The target is a heavy-metal-associated (HMA) domain-containing protein from an unclassified member of the Cyanobacteriota, and the sequence here may be just one domain of it. The site spans a helix, the loop after it and the neighboring strands, and the binder is an antibody Fv.

Target sequence: MQTSQLPVSGMRCSGCESRLSQVLTQLEGVFRVEADHQSGQVRIVFDETRASPATIRTAIAQAGYEVAA

Starting design: VH: QVQLVESGGGLVQPGGSLRLSCAASGFTVNSYIMSWVRQAPGKGLEWVSAIQDYSGRTYYADSVKGRFTISRDNSKNTLYLQMNSLRAEDTAVYYCARGGKGWTWWGSLDVWGQGTLVTVSS VL: QSALTQPASVSGSPGQSITISCTGTSSDASLSDSVSWYQQHPGKAPKLMIYGVSKRPSGVSNRFSGSKSGNTASLTISGLQAGDEADYYCSSEGDNPLIIVFGTGTKVEIK

Numbering runs sequentially along each chain. Binder residues carry a VH or VL label, and unlabeled residues belong to the target. All the structures are predicted, and every verdict on binding comes from computed assessments of their interfaces, with nothing measured.

At the start, CDR-H2 lies along the target helix from S18 to Q26. The tryptophans of CDR-H3 rest on the strands around R32, E34, R43 and V45, while CDR-L3 gathers around F31. Each candidate makes one swap in the working design, meaning the best so far, and is compared with it.

## Candidate 1: VH S55T

VH S55, in CDR-H2, sits against T25 and Q26 at the end of the helix. Swapping it for threonine gives a large predicted loss. The complex cannot be modelled with confidence, so there are no new contacts to interpret. Threonine keeps the hydroxyl but adds a methyl on the beta carbon, and branching so near the backbone may be awkward in this turn.

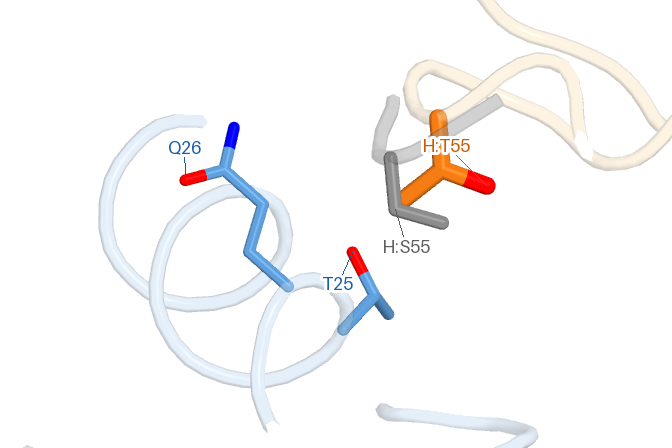
VH S55T beside T25 and Q26, with the old side chain in gray, the new one in orange and target residues in blue. The close-ups each come from a single predicted structure, whose polar contacts are dashed; the text goes by what most predictions agree on, which may be fewer bonds.

## Candidate 2: VH S55A

The same serine, next to T25 and Q26, now becomes alanine. This is a predicted gain, and VH S55A enters the working design.

Alanine keeps both neighbors and adds a hydrogen bond from its backbone to T25. Nearby, VH Q52 picks up a hydrogen bond to the V30 backbone. The serine hydroxyl is evidently dispensable, and removing it may let the loop settle more closely against the helix.

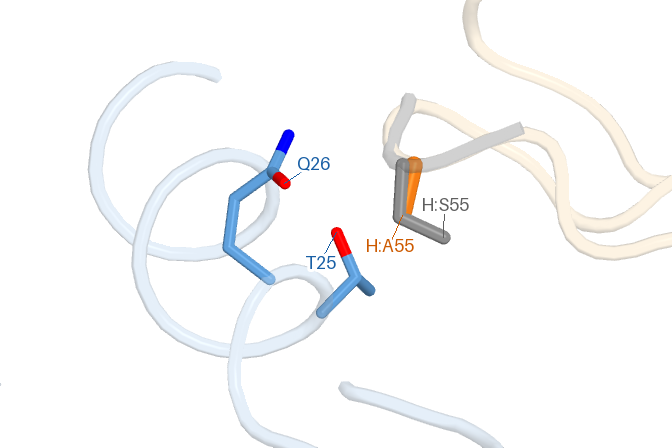
VH S55A shown with target residues T25 and Q26.

## Candidate 3: VH W106E

VH W106, in CDR-H3, lies on R32 and V45. With glutamate in its place, the result is a predicted loss.

The glutamate forms a salt bridge with R43, VH W103 gains contacts with D36 and Q41, and VH W105 meets R32. Even so, an exposed ion pair is probably poor compensation for an indole that covers both a valine and an arginine side chain. The tryptophan stays.

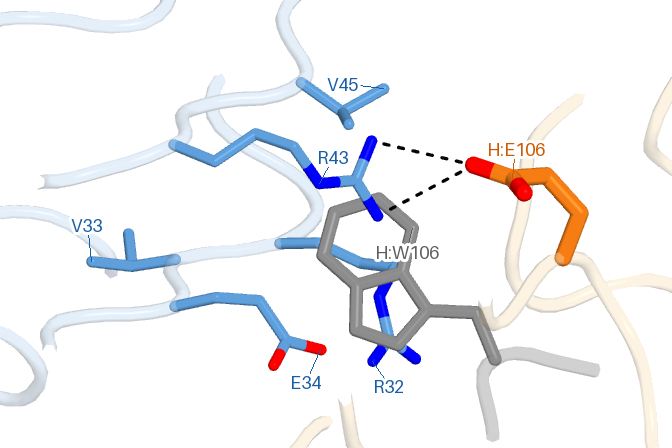
VH W106E with R32, V33, E34, R43 and V45 of the target.

## Candidate 4: VH G99D

VH G99, at the base of CDR-H3, has no consistent contact with the target. Aspartate here produces a large predicted gain, so the working design now carries VH S55A + G99D.

The new carboxylate makes a salt bridge with R32. Around it, VH W106 extends its contacts to V33 and R43, and the backbone of VL P97 hydrogen bonds to R32. A likely reading is that aspartate holds the arginine where both chains can close around it. This charge also arrives without sacrificing an existing side chain.

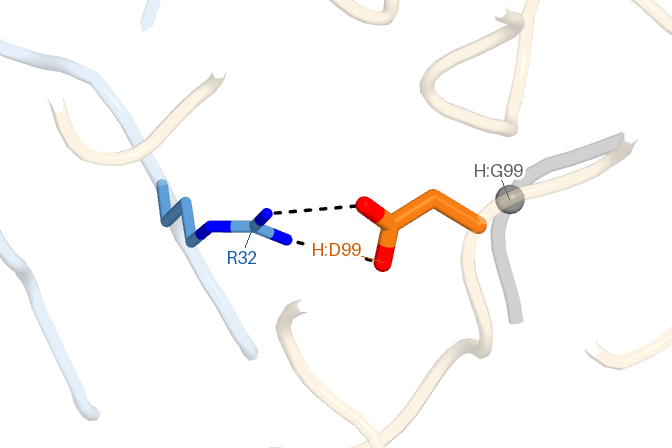
VH G99D and target residue R32.

## Candidate 5: VH G102T

VH G102, in CDR-H3, only grazes E34. Changing it to threonine leads to a predicted loss, and glycine is retained.

The threonine backbone hydrogen bonds to E34, and VH W103 reaches D36, Q41 and V42, but VH W106 comes away from V33. Glycine may allow a loop shape that seats the tryptophans better than a branched residue can.

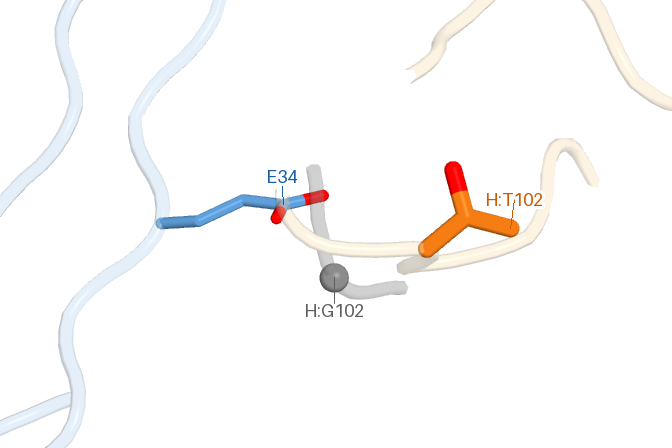
VH G102T next to E34 of the target.

## Candidate 6: VL P97K

VL P97, in CDR-L3, touches M1, F31 and V45, and its backbone hydrogen bonds to R32. The lysine swap comes out as a predicted loss and is dropped.

Lysine preserves the hydrogen bond and the M1 and V45 contacts, but lets go of F31. Proline's compact ring probably suits this nonpolar patch, and steadies the loop, better than a flexible charged chain.

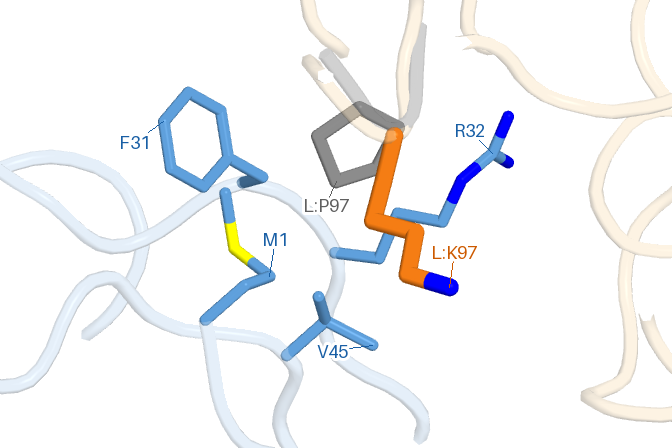
VL P97K among target residues M1, F31, R32 and V45.

## Candidate 7: VL E93R

VL E93, also in CDR-L3, makes no lasting contact with the target. Reversing its charge with arginine brings a predicted loss, so glutamate remains.

The arginine ends up close to R32. VL P97 loses its M1 contact and its hydrogen bond to R32, and VH W106 leaves V33, although VH W103 gains Q5, D36 and Q41. Repulsion between the arginines is the plausible cause, which suggests that a residue need not touch the target for its charge to matter.

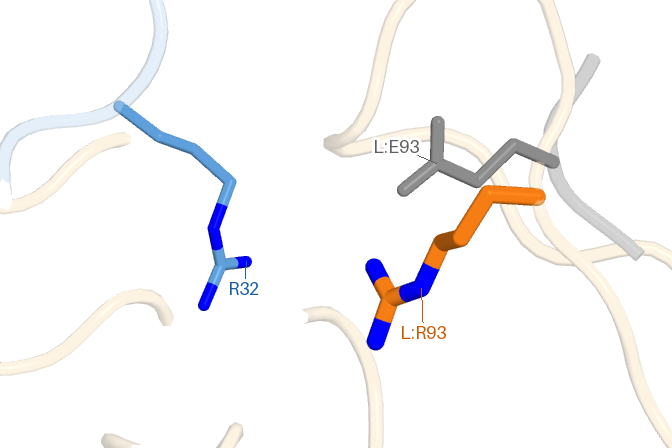
VL E93R shown with the target's R32.

## Candidate 8: VH I33Y

VH I33, in CDR-H1, rests against R32. A large predicted loss follows its replacement by tyrosine, and the working design keeps isoleucine.

Tyrosine still touches R32, but hydrogen bonds disappear across the interface: VH R57 to the Q26 backbone, the VH W103 backbone to E34, and the VL P97 backbone to R32. Aromatic rings often pair well with arginine, yet this one may be too bulky, nudging the surrounding loops out of position.

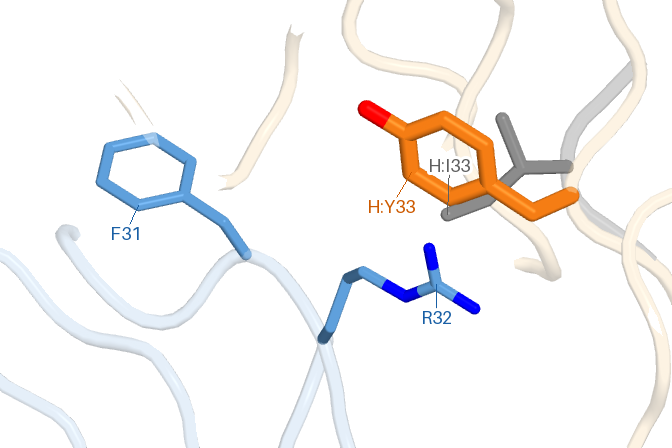
VH I33Y near target residues F31 and R32.

## Candidate 9: VH Q52R

VH Q52, in CDR-H2, touches T25 and hydrogen bonds to the backbone of V30 and F31. Arginine at this position gives a large predicted loss and is not kept.

The contacts change rather little. Arginine holds the same hydrogen bonds, still touches T25 and also leans on F31. VL L98 gains R32, while VH A55 loses its backbone bond to T25. That hardly explains the size of the loss, though a charge may be costly in a spot where a neutral amide already does the job.

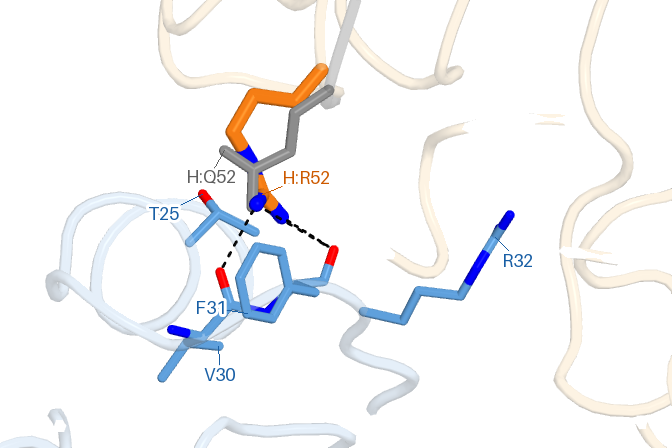
VH Q52R with T25, V30, F31 and R32 of the target.

## Candidate 10: VH A55H

VH A55 touches T25 and Q26 and hydrogen bonds to T25 through its backbone. With histidine, predicted binding is essentially unchanged, so alanine stays.

Histidine makes the same contacts and the same bond. Its ring seems to find room without contributing anything. Size alone is therefore unlikely to be the trouble with threonine, and branching at the beta carbon remains the better guess.

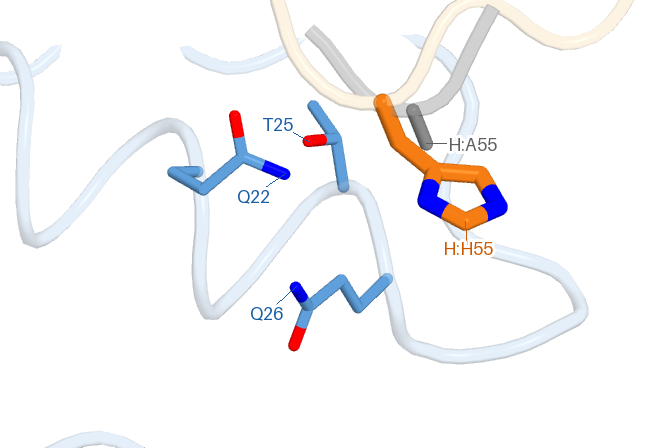
VH A55H alongside target residues Q22, T25 and Q26.

## Candidate 11: VL L98Y

VL L98 is one of the CDR-L3 residues touching F31. Tyrosine in its place means a large predicted loss, and leucine is retained.

The tyrosine still meets F31, and the changes show up in VH. The backbone bonds from VH A55 to T25 and from VH W103 to E34 vanish, as does the VH W106 contact with V33. In exchange, the VH G102 backbone bonds to E34 and VH W103 touches Q5. The longer, rigid side chain may shift how the whole Fv sits.

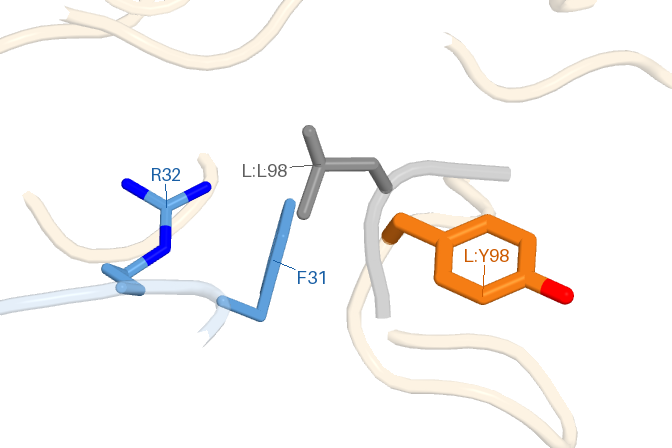
VL L98Y beside F31 and R32 of the target.

## Candidate 12: VH D99N

VH D99 holds the salt bridge with R32. Swapping in asparagine, similar in shape but neutral, causes a large predicted loss. Aspartate stays.

Asparagine only brushes R32. The VL P97 backbone bond to R32 and the VH W106 contact with V33 both go, and the backbone bond to E34 passes from VH W103 to VH G102. Since the side chain's size hardly changes, this is good evidence that the negative charge is what matters.

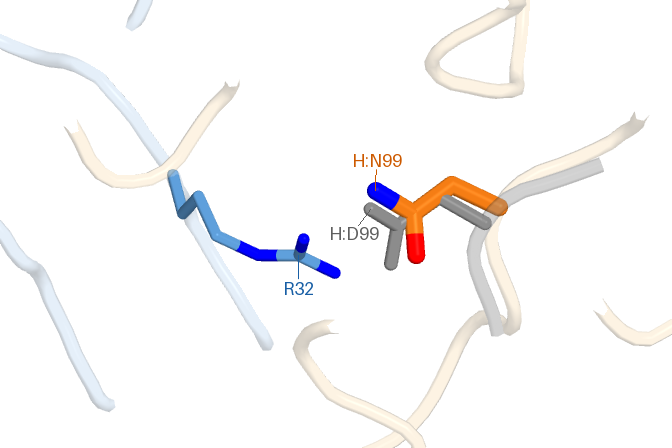
VH D99N and the target's R32.

## Candidate 13: VH Q52K

VH Q52, which touches T25 and bonds to the V30 and F31 backbone, now becomes lysine. The outcome is a large predicted loss, leaving the working design as it is.

Lysine keeps those backbone bonds and adds a hydrogen bond to T25. Its neighbors turn toward T25 too: VH D53 hydrogen bonds to it, and VH Y54 moves onto it, abandoning S18 and S21. As with arginine, a longer, charged side chain seems to satisfy the local partners while disturbing the rest of CDR-H2.

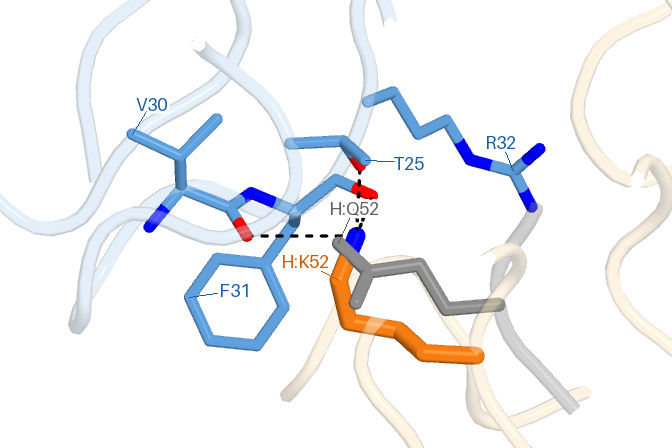
VH Q52K shown with target residues T25, V30, F31 and R32.

## Candidate 14: VH Y54T

VH Y54 lies along the helix over S18, S21 and Q22, hydrogen bonding to S18. Threonine here yields a large predicted loss, so tyrosine is kept.

The threonine finds a hydrogen bond to T25 but makes none of the original contacts. It is probably too short to replace a ring that covers a turn of helix and carries a hydroxyl out to S18.

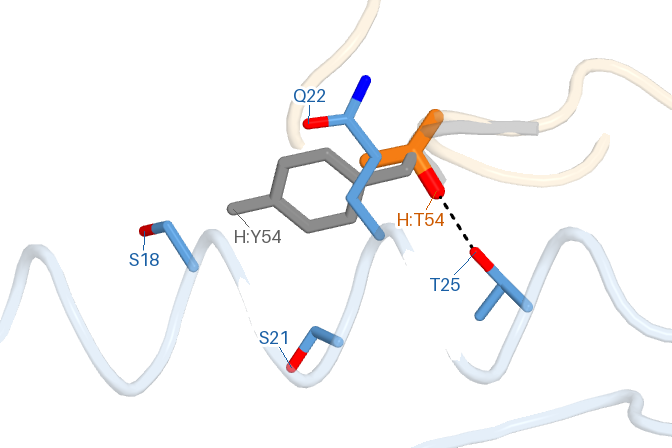
VH Y54T with the helix residues S18, S21, Q22 and T25 of the target.

## Candidate 15: VH D53P

VH D53, in CDR-H2, has only glancing contact with T25 and V33. For proline, the verdict is a large predicted loss, and the swap is set aside.

Proline just skims T25. VH A55 loses its backbone bond to T25, while the VH G102 backbone gains a bond to E34. Proline restricts the backbone and removes an amide hydrogen, so it may distort the turn that presents the neighboring residues to the helix.

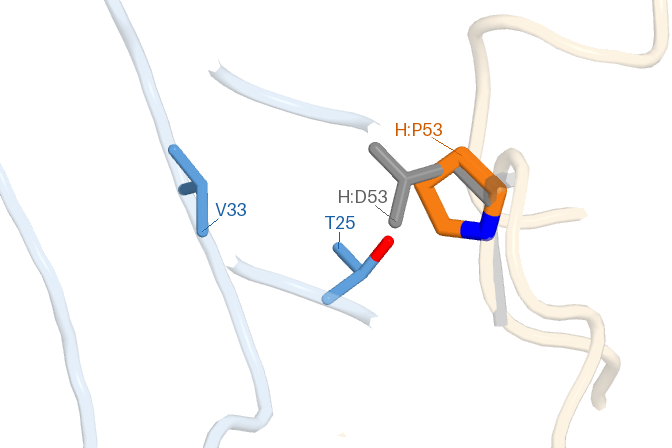
VH D53P near target residues T25 and V33.

## Candidate 16: VH Q52E

VH Q52, with its T25 contact and its bonds to the V30 and F31 backbone, is changed to glutamate. This registers as a large predicted loss, and glutamine remains.

No reliable binding arrangement emerges, so the explanation has to come from chemistry. Glutamate has glutamine's shape, but its charged side chain cannot donate hydrogen bonds to backbone carbonyls. Taken with arginine and lysine, this suggests that the spot favors a neutral amide over either charge.

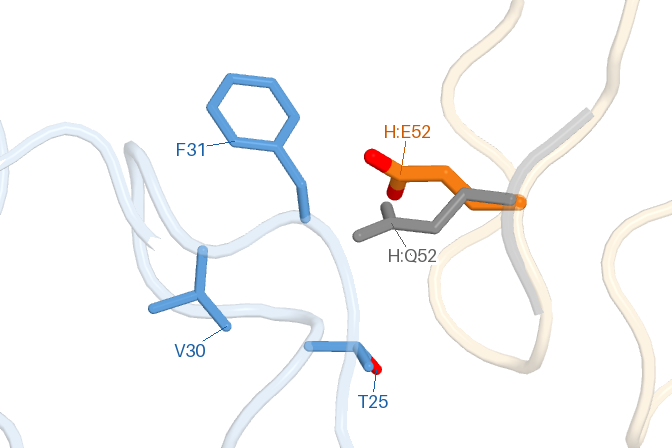
VH Q52E with T25, V30 and F31 of the target.

## Candidate 17: VH D99E

VH D99, the salt bridge partner of R32, is lengthened to glutamate. That gives a predicted loss, milder than with asparagine, and aspartate is retained.

The salt bridge survives, but VH W106 loses contact with V33 and E34. Charge seems to supply much of the benefit here, while aspartate's shorter reach probably lets the nearby tryptophan sit closer.

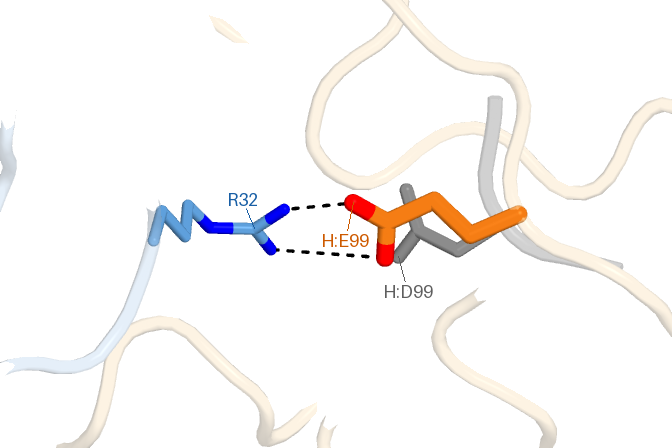
VH D99E shown with target residue R32.

## The final design

The best design overall is VH S55A + G99D, a large predicted gain over the start, with a confidently modelled interface.

Final design: VH: QVQLVESGGGLVQPGGSLRLSCAASGFTVNSYIMSWVRQAPGKGLEWVSAIQDYAGRTYYADSVKGRFTISRDNSKNTLYLQMNSLRAEDTAVYYCARDGKGWTWWGSLDVWGQGTLVTVSS VL: QSALTQPASVSGSPGQSITISCTGTSSDASLSDSVSWYQQHPGKAPKLMIYGVSKRPSGVSNRFSGSKSGNTASLTISGLQAGDEADYYCSSEGDNPLIIVFGTGTKVEIK

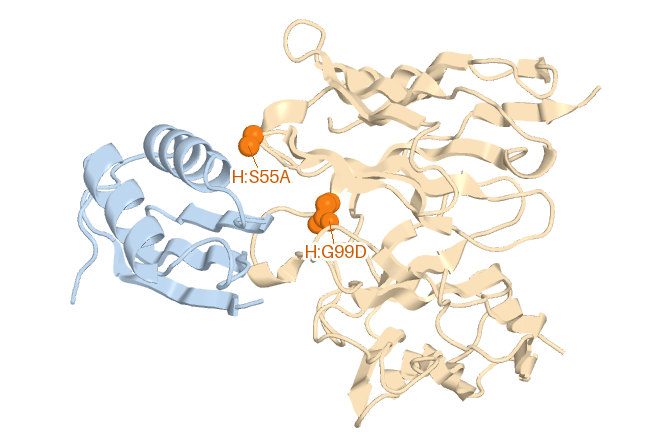
The whole final complex, with the target in pale blue, the binder in pale orange and the side chains that differ from the start as orange spheres.

## What this target wants

At R32, the predictions favor a short acidic partner, VH D99, with the aliphatic VH I33 alongside and a backbone hydrogen bond from VL P97. On the adjoining strands they favor broad aromatic cover from VH W106, with glycine kept at VH 102. Around F31, the compact nonpolar VL P97 and VL L98 are preferred.

Along the helix, the preferences are a neutral amide at VH 52, a long aromatic side chain with a hydroxyl at VH 54, and alanine at VH 55, where histidine does about as well. VH R57, VH Y59, VH W103 and VL N96 also form part of the modelled interface, but no candidate tests them.

The predictions argue against positive charge near R32, either charge at VH 52, proline at VH 53, threonine at VH 55 and bulky rings at VH 33 or VL 98. They also disfavor trading the aromatic cover at VH 54 or VH 106 for a new hydrogen bond or salt bridge.